Mutations in an antibody Fv directed at a FeoA-like protein

The target was the ferrous iron transporter FeoA-like domain-containing protein from Verrucomicrobiaceae.

Target sequence: MSNLALHLERDSALTLSQASTGCDFQIRAVDGPACRQLRDIGFCEQMRVRKLTNGRNMLCTVCGTRLALSKDLADQIQVIPA

Starting Fv, numbered sequentially along each chain: VH: QVQLVQSGPEVKKPGTSMKISCKASGFPITELSIQWVRQARGQRLEWIGWIELGSDNTNYAQKFQERVTITRDMSTSTAYMELSSLRSEDTAVYYCAAEADPEYDKDYWGQGTLVTVSS VL: DIQMTQSPSSLSASVGDRVTITCRASQSVLSSINWYQQKPGRAPKLLIYANSNLESGVPSRFSGSGSGTDFTLTISSLQPEDFATYYCQQVFVFPMTFGQGTKLEIK

Here is the predicted structure of the unmutated complex.
């Protein structure tokens, strides 16, 4: 069963931890206990993000900066394809 | 079995280079990242650099930027770290460590490679 | 670069004691802290990732807490096998720096 087909058939809202590596996404919402801190470092609605690696520390770029986020933090960031 | 295996110990003279291999077995290598860390006797762990195996992107600590090169060979699932212009203070155990896909619920470290730099 | 400062540098404690080790970051790292245990001649072993998540196979007497700049590793009831050096590492931004280590010795 193709994971790409399932991805294409769903509502586009994902968490950053669910997002594919190497693709650009746009932040739709930041919601959770760390949302203020995440916004302060550049994870704001409308901003572009690219996930570079999976793992316990998910490397991503936002605002030209490379940051690593835990799954718990990445789960607080909703994204849609850019 | 999932593991990282490093090349054996080296004795080097100052001013030369050394190159350590780190072979990743049993990993899905396209999203694997390798960090390189060293530890001199009795000292703290020191982060050297990082490579994303799929993209070949690297990041180096500023201290090592001018002397370190991290590379990879996807056909052998092997990362390499080369340090040039060696000094006696580069004597340390060098480790590679991997972070795999979230579905691999473990942290993996190589066994370490002792590099001794002596005149 | 974010500097990680551990406290204390060493400590002695008895089996059964509650032990705390602290780690302070020079800038906020949110919750992006790993804790490692290292025994002589061995590679570090991950204990805690993302500040408070226990690595598989790590005993529940180990826990992590804190956020932002101040973090604590706690061993609730020290066991003889817990003799080691403990390191924190921020894994938020490059370079992913380590604390200087805390050597734990049993009295």
């Amino acid at each position: 069963m193709s994971n790409l087909a399932l991805h294409l058939e769903r509502d586009s809202a994902l968490t950053l931890s669910q997002a594919s590596t190497g693709c650009d996404f746009q932040i739709r919402a930041v919601d959770g206990p760390a949302c203020r801190q995440l916004r302060d470092i550049g994870f704001c609605e409308q901003m572009r993000v690219r996930k570079l690696t999976n793992g316990r520390n998910m490397l991503c770029t936002v605002c030209g900066t490379r940051l690593a986020l835990s799954k718990d933090l990445a789960d607080q960031i909703q994204v849609i394809p850019a | 079995q999932v593991q990282l295996v490093q090349s054996g110990p080296e004795v080097k003279k100052p001013g030369t280079s050394m190159k350590i291999s780190c072979k990743a077995s049993g990993f899905p290598i396209t999203e694997l990242s390798i960090q390189w860390v060293r530890q001199a006797r009795g000292q703290r762990l020191e982060w050297i650099g990082w490579i994303e195996l799929g993209s070949d992107n690297t990041n180096y600590a500023q201290k090592f930027q001018e002397r370190v090169t991290i590379t990879r060979d996807m056909s052998t699932s092997t990362a390499y770290m080369e340090l040039s212009s060696l000094r006696s203070e580069d004597t340390a155990v060098y480790y590679c460590a991997a972070e795999a896909d979230p579905e691999y619920d473990k942290d993996y470290w190589g066994q370490g490679t002792l590099v001794t730099v002596s005149s | 670069d974010i500097q990680m400062t551990q406290s204390p540098s060493s400590l002695s404690a008895s089996v059964g004691d509650r032990v705390t080790i602290t780690c302070r970051a020079s800038q906020s790292v949110l919750s992006s802290i790993n804790w490692y245990q290292q025994k002589p001649g061995r590679a570090p072993k991950l204990l805690i990732y993302a500040n408070s998540n226990l690595e598989s196979g790590v005993p529940s007497r180990f826990s992590g807490s804190g956020s932002g700049t101040d973090f604590t590793l706690t061993i609730s009831s020290l066991q003889p096998e817990d003799f080691a050096t403990y390191y924190c590492q921020q894994v938020f931004v490059f370079p992913m720096t380590f604390g200087q280590g805390t050597k734990l010795e049993i009295k």

All structures were modelled, so every effect on binding is a prediction rather than a measurement.

The first design introduced VH p.Asp101Asn into the starting Fv, which served as the parent until a better design replaced it. This CDR-H3 aspartate had only grazed target Asn54 and Gly55. Set against the parent, the variant was predicted to be a weaker binder and was dropped. It could not be placed reliably on the target, leaving the cause unclear.

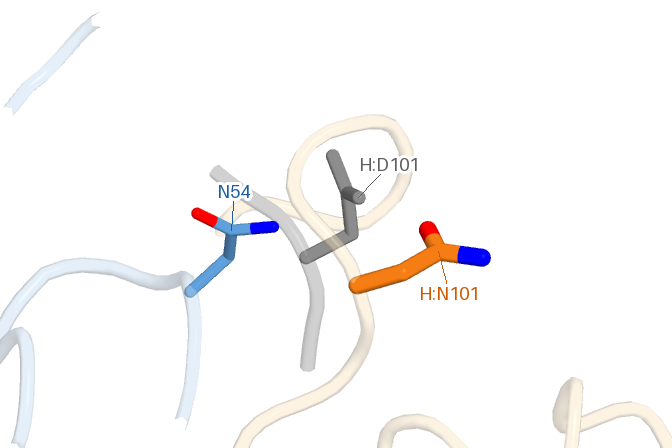
VH p.Asp101Asn is shown with the old side chain in gray, the new one in orange and target Asn54 in blue. Only one of the repeated predictions is pictured each time, with dashes for its possible hydrogen bonds; only those that persist from model to model count as bonds in the text.

VH p.Asp101Pro replaced the same lightly engaged aspartate. In this mutant, predicted target binding was preserved, and the parent stayed. Proline just reached target Asn54. Since it also lacked a charge, loss of the carboxylate alone was unlikely to explain the asparagine result.

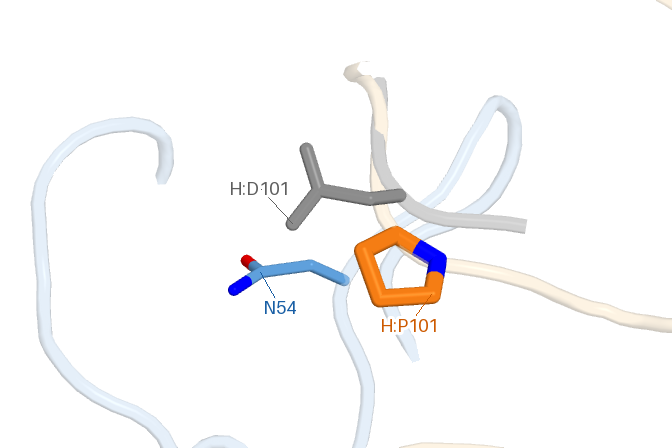
VH p.Asp101Pro is shown with target Asn54.

In CDR-L3, VL p.Val93Arg replaced a valine that scarcely met target Leu67. Against the target, the variant was predicted to perform better than the parent, and it was carried forward. Arginine packed against Leu67 with no salt bridge, suggesting that the reach of its long side chain was what helped.

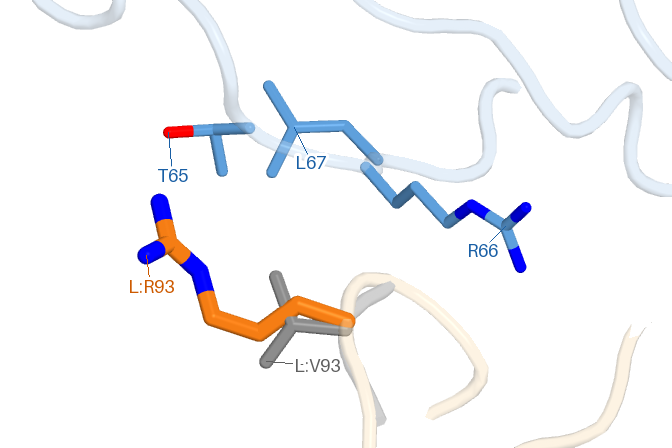
VL p.Val93Arg is shown with target Thr65, Arg66 and Leu67.

VL p.Leu30Ile altered a CDR-L1 residue resting on the helical target residues Gln37 and Leu73. The models made this likely a better binder, and it became the parent. Isoleucine kept the same partners, so the contacts did not explain the gain, although branching nearer the backbone may have fitted this surface more closely.

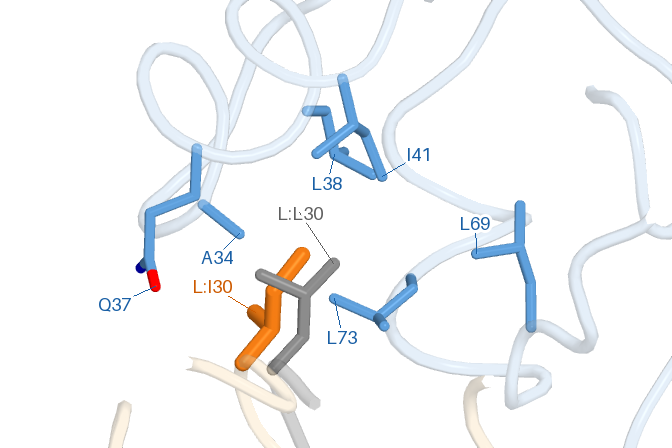
VL p.Leu30Ile is shown among target residues including Gln37, Leu38, Ile41 and Leu73.

Nearby, VL p.Ser32Asn replaced a serine in marginal contact with target Ala68, Ser70 and Leu73. Compared with the parent, it was computed to be an equivalent binder and was not kept. Asparagine hydrogen-bonded to the backbone of Ala68 and Ser70 and lay against Leu69, while VH Glu99 lost its bond to the target Asn57 backbone. Gain and loss may have cancelled.

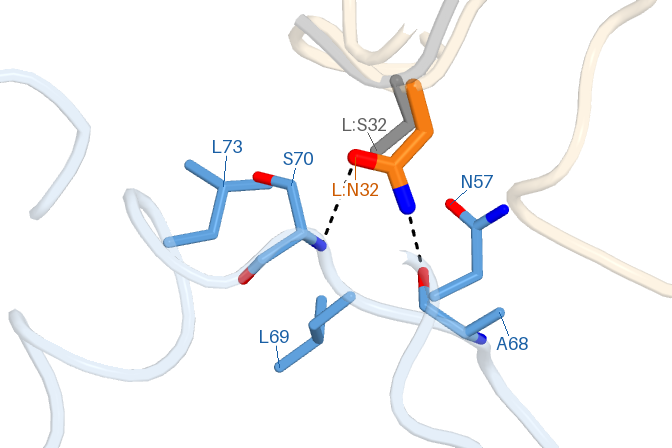
VL p.Ser32Asn is shown with target Asn57, Ala68, Leu69, Ser70 and Leu73.

VL p.Tyr49Phe removed the hydroxyl from a framework tyrosine lying against target Arg56. Modelled binding was preserved in the mutant, and tyrosine was retained. Phenylalanine packed on the same arginine, implying that the ring supplied the contact and the hydroxyl added little.

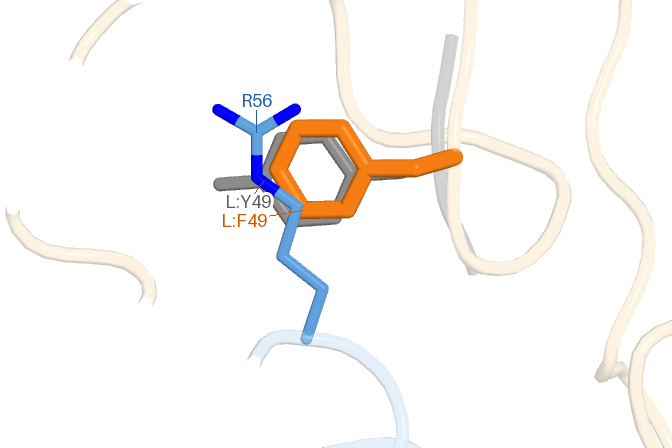
VL p.Tyr49Phe is shown with target Arg56.

VH p.Lys106Pro changed a CDR-H3 lysine that only brushed target Arg56. The variant was expected to perform worse than the parent and was discarded. Proline made similarly faint contact, so the cause may have lain within the loop, where its ring would restrict the backbone and remove an amide hydrogen.

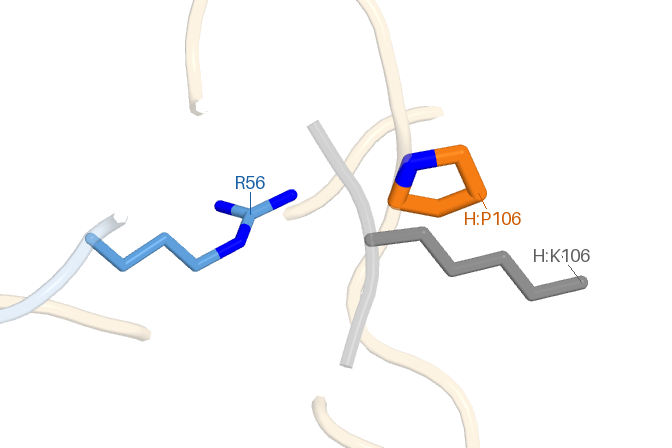
VH p.Lys106Pro is shown with target Arg56.

In CDR-L1, VL p.Ser28Ala replaced a serine hydrogen-bonded to target Gln37. By prediction this was likely a poorer binder than the parent, so serine stayed. Alanine had no persistent target contact. Because the two residues differ only by a hydroxyl, the missing hydrogen bond was the probable cause.

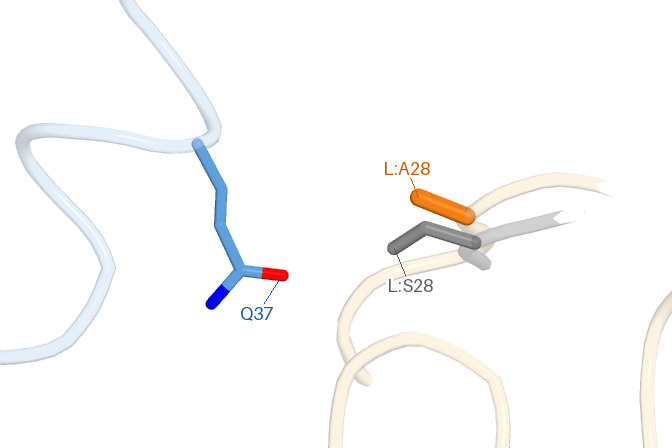
VL p.Ser28Ala is shown with target Gln37.

The next design combined VH p.Ser33Gln/p.Pro102Leu with VL p.Ile30His/p.Glu55Asp. In the parent, VH Ser33 grazed target Thr53, and VH Pro102 rested on target Asn54 and Gly55. VL Ile30 packed against target Gln37 and Leu73, and VL Glu55 formed a salt bridge with target Arg56. Set against the parent, the variant was predicted to be a far weaker binder and was rejected. No dependable binding pose emerged. A polar ring at VL 30 or a shorter acid at VL 55 could have disturbed those contacts, but no mutation could be singled out.

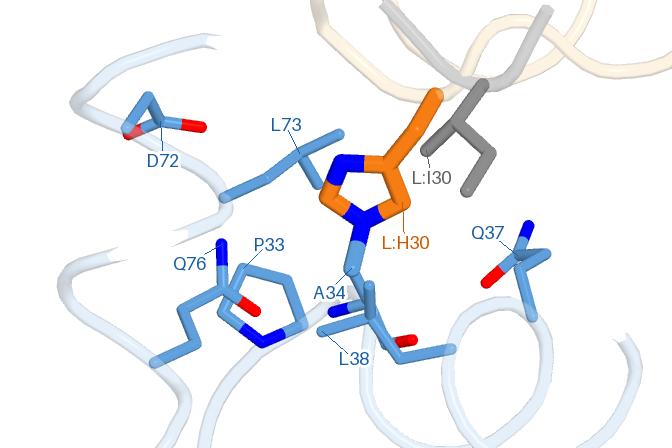
VL p.Ile30His is shown among target residues including Gln37, Leu38, Asp72 and Leu73.

VH p.Lys106Leu returned to the lysine at the fringe of target Arg56. The mutant's predicted binding was diminished, and lysine again stayed. Leucine hardly touched Arg56, and elsewhere VH Glu31 lost a hydrogen bond to target Thr21. With both leucine and proline disfavored, backbone restriction was an incomplete explanation; lysine's charge or polarity may have helped to organize CDR-H3.

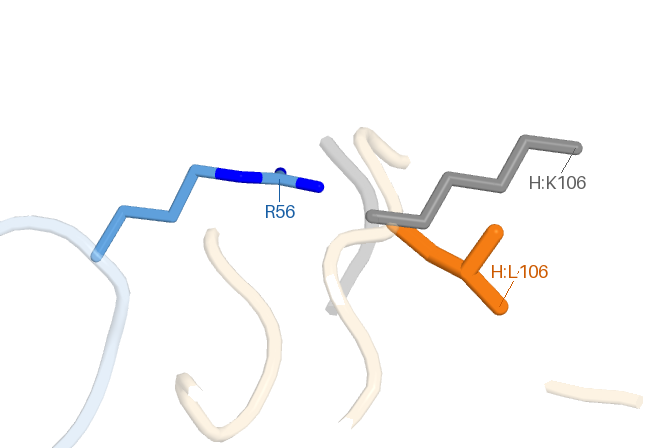
VH p.Lys106Leu is shown with target Arg56.

Another design joined VH p.Asn57Gly/p.Glu99Leu to VL p.Ser31Asn/p.Arg93Trp. VH Asn57 had skimmed target Arg66, while VH Glu99 had packed along target Gly55 to Asn57 and hydrogen-bonded to Arg56 and Asn57. VL Ser31 had brushed target Ser70 and Leu73, and VL Arg93 had rested on target Leu67. The variant was computed to perform on par with the parent and was not adopted.

VH Gly57 made no lasting contact, and VH Leu99 packed on target Arg56 and Asn57 without hydrogen bonds. VL Asn31 bonded to target Asp72 and touched Leu73, while VL Asn53 lost its bond to Asp72. VL Trp93 and Ile30 reached target Ile41, and VL Phe92 gained target Leu69 and Leu73. The added packing may have offset the lost polar contacts.

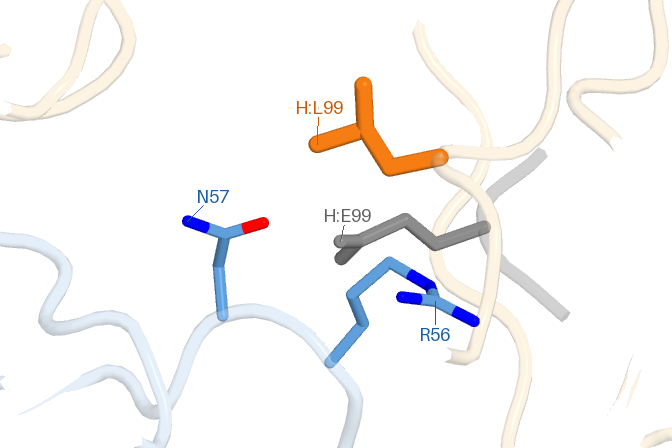
VH p.Glu99Leu is shown with target Arg56 and Asn57, the old binder superimposed on the new pose.

VH p.Ser33Phe/p.Glu99Lys was then paired with VL p.Glu55Leu/p.Phe94Trp. VH Ser33 had lain at the edge of target Thr53, VH Glu99 and VL Glu55 had both engaged target Arg56, and VL Phe94 had packed against target Leu59 and Arg66. The models marked this as likely a far poorer binder, and the parent stood. The complex could not be modelled with confidence. Removing acids and adding a lysine near Arg56 plausibly caused repulsion, though the larger aromatic residues could also have clashed.

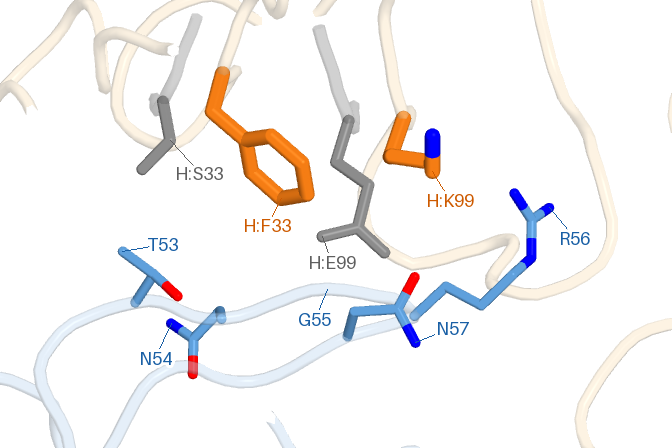
VH p.Ser33Phe/p.Glu99Lys is shown with target Thr53 through Asn57.

VL p.Ser31Ile enlarged the CDR-L1 serine that lightly touched target Ser70 and Leu73. Beside the parent, it was predicted to be an equivalent binder and was set aside. Isoleucine packed against target Asp72 and Leu73, but the cost of covering a carboxylate with a nonpolar group may have consumed any benefit.

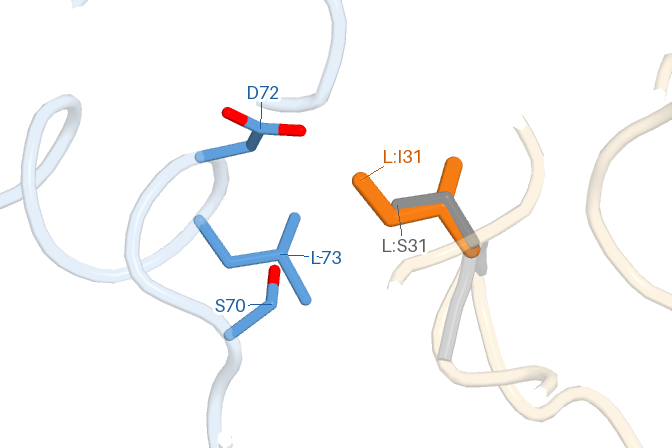
VL p.Ser31Ile is shown with target Ser70, Asp72 and Leu73.

In CDR-L3, VL p.Phe92Leu replaced a residue that packed on target Ile41 and Leu67 and shared a main-chain hydrogen bond with target Ala68. Predicted binding was greatly enhanced, and the mutant became the parent. Leucine kept the Ile41 contact and the hydrogen bond but gave up Leu67, while VH Asn57 settled against target Arg66. A smaller side chain may have let the Fv seat more comfortably, although the contacts alone did not account for so large a gain.

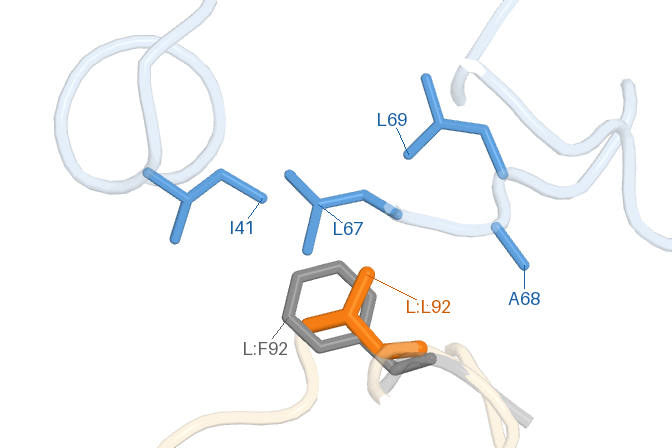
VL p.Phe92Leu is shown with target Ile41, Leu67, Ala68 and Leu69.

The following design combined VH p.Glu52Asp/p.Asn57Glu/p.Asp107Glu with VL p.Asn53Arg. VH Glu52 had packed on target Thr53 and Leu59 and formed a salt bridge with target Arg66, which VH Asn57 also touched. VH Asp107 had grazed target Arg56, and VL Asn53 now only grazed target Asp72. The variant was predicted to perform better than the parent, and all its mutations were carried forward.

Within CDR-H2, the salt bridge to Arg66 passed to VH Glu57, while VH Asp52 kept only Thr53. VH Trp50 gained packing on target Thr53 and Leu59, and the VH Thr58 backbone bonded to Arg66. In CDR-L2, VL Arg53 formed a salt bridge with Asp72, whereas VH Glu107 remained peripheral. VH Glu31 lost its hold on target Asn54, and VH Glu99 a hydrogen bond to target Asn57. Better charge pairing and packing probably outweighed these losses, but no mutation was tested alone.

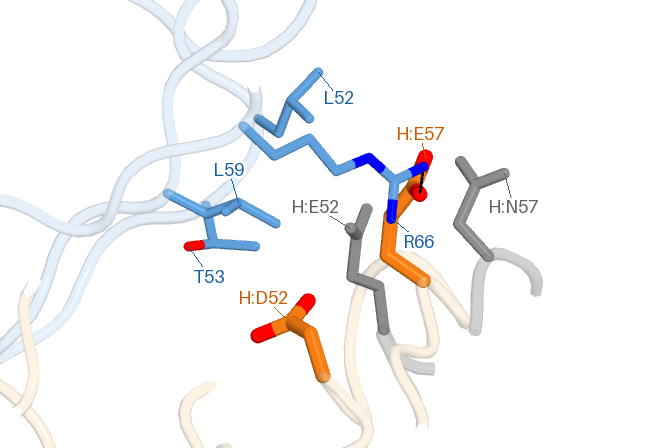
VH p.Glu52Asp/p.Asn57Glu is shown with target Leu52, Thr53, Leu59 and Arg66.

VH p.Leu53Ile changed a CDR-H2 residue with no sustained target contact. By computation it was likely on par with the parent, which was kept. Isoleucine also made no steady contact, which probably explained the indifference.

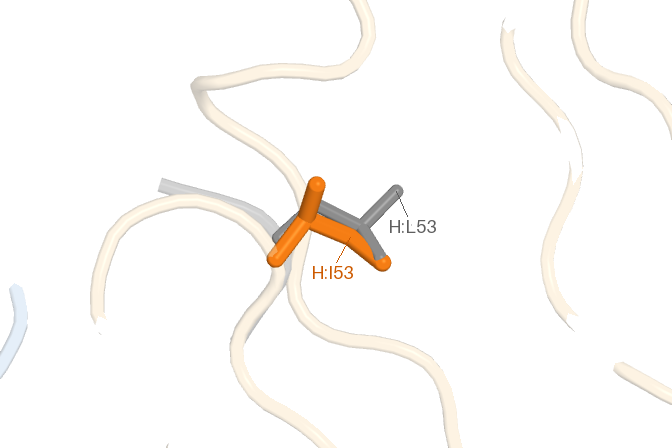
VH p.Leu53Ile is shown with no target residue near enough to draw.

VH p.Pro102Ser replaced the CDR-H3 proline resting on target Gly55. Set against the parent, the variant was predicted to be an equivalent binder and was not taken up. Serine only skimmed Gly55, but VH Glu99 regained its hydrogen bond to target Asn57 and VH Asp101 packed on target Asn54, perhaps in compensation.

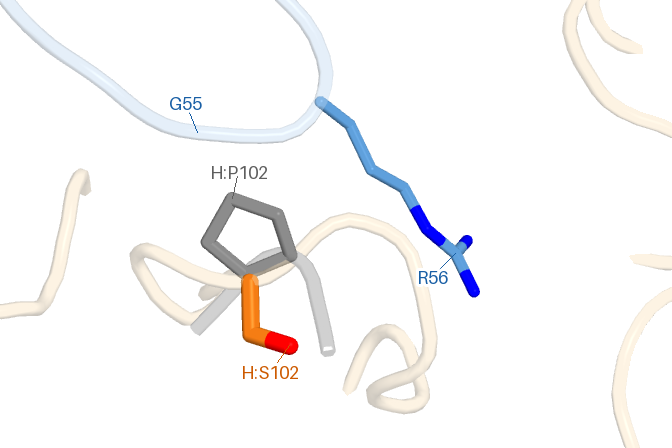
VH p.Pro102Ser is shown with target Gly55 and Arg56.

The best design overall carried VH p.Glu52Asp/p.Asn57Glu/p.Asp107Glu and VL p.Leu30Ile/p.Asn53Arg/p.Phe92Leu/p.Val93Arg. It was predicted to bind far better than the starting Fv, and its interface was modelled with confidence.

Its sequence was: VH: QVQLVQSGPEVKKPGTSMKISCKASGFPITELSIQWVRQARGQRLEWIGWIDLGSDETNYAQKFQERVTITRDMSTSTAYMELSSLRSEDTAVYYCAAEADPEYDKEYWGQGTLVTVSS VL: DIQMTQSPSSLSASVGDRVTITCRASQSVISSINWYQQKPGRAPKLLIYANSRLESGVPSRFSGSGSGTDFTLTISSLQPEDFATYYCQQVLRFPMTFGQGTKLEIK

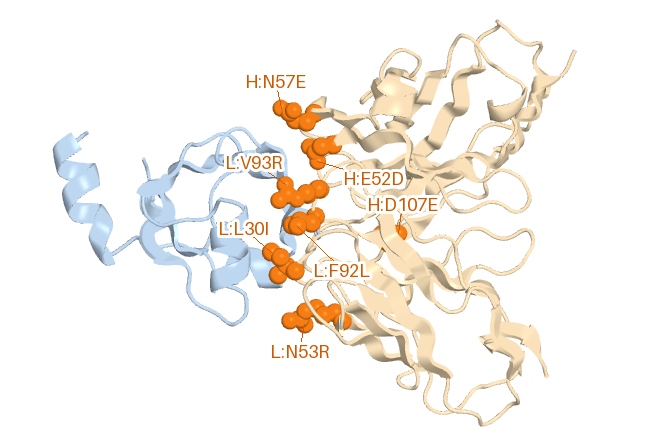
The final complex is shown with the target in pale blue, the binder in pale orange and the side chains that differ from the start as orange spheres.

The predictions favored well-fitted aliphatic side chains against the target's helical surface: isoleucine at VL 30 on Gln37, Leu38 and Leu73, and especially leucine at VL 92 on Ile41, with its backbone bonded to Ala68. They also favored a hydroxyl at VL 28 for target Gln37 and a long side chain at VL 93 for target Leu67. The rings of VH Trp50 and VL Phe94 covered target Leu59.

Around this packing, the models favored complementary charges. Target Arg56 was held by the acids VH Glu99, VH Asp105 and VL Glu55, with either tyrosine or phenylalanine at VL 49. An acid at VH 57 met target Arg66 and an arginine at VL 53 met target Asp72, although these were supported only as part of a combined change.

The predictions argued against alanine at VL 28, asparagine at VH 101, and proline or leucine in place of VH Lys106, and most strongly against the combined changes that included replacing VL Glu55. Extra contacts from VL 31 or VL 32 brought no predicted gain, suggesting that the fit and chemistry of a contact mattered more than simply adding one.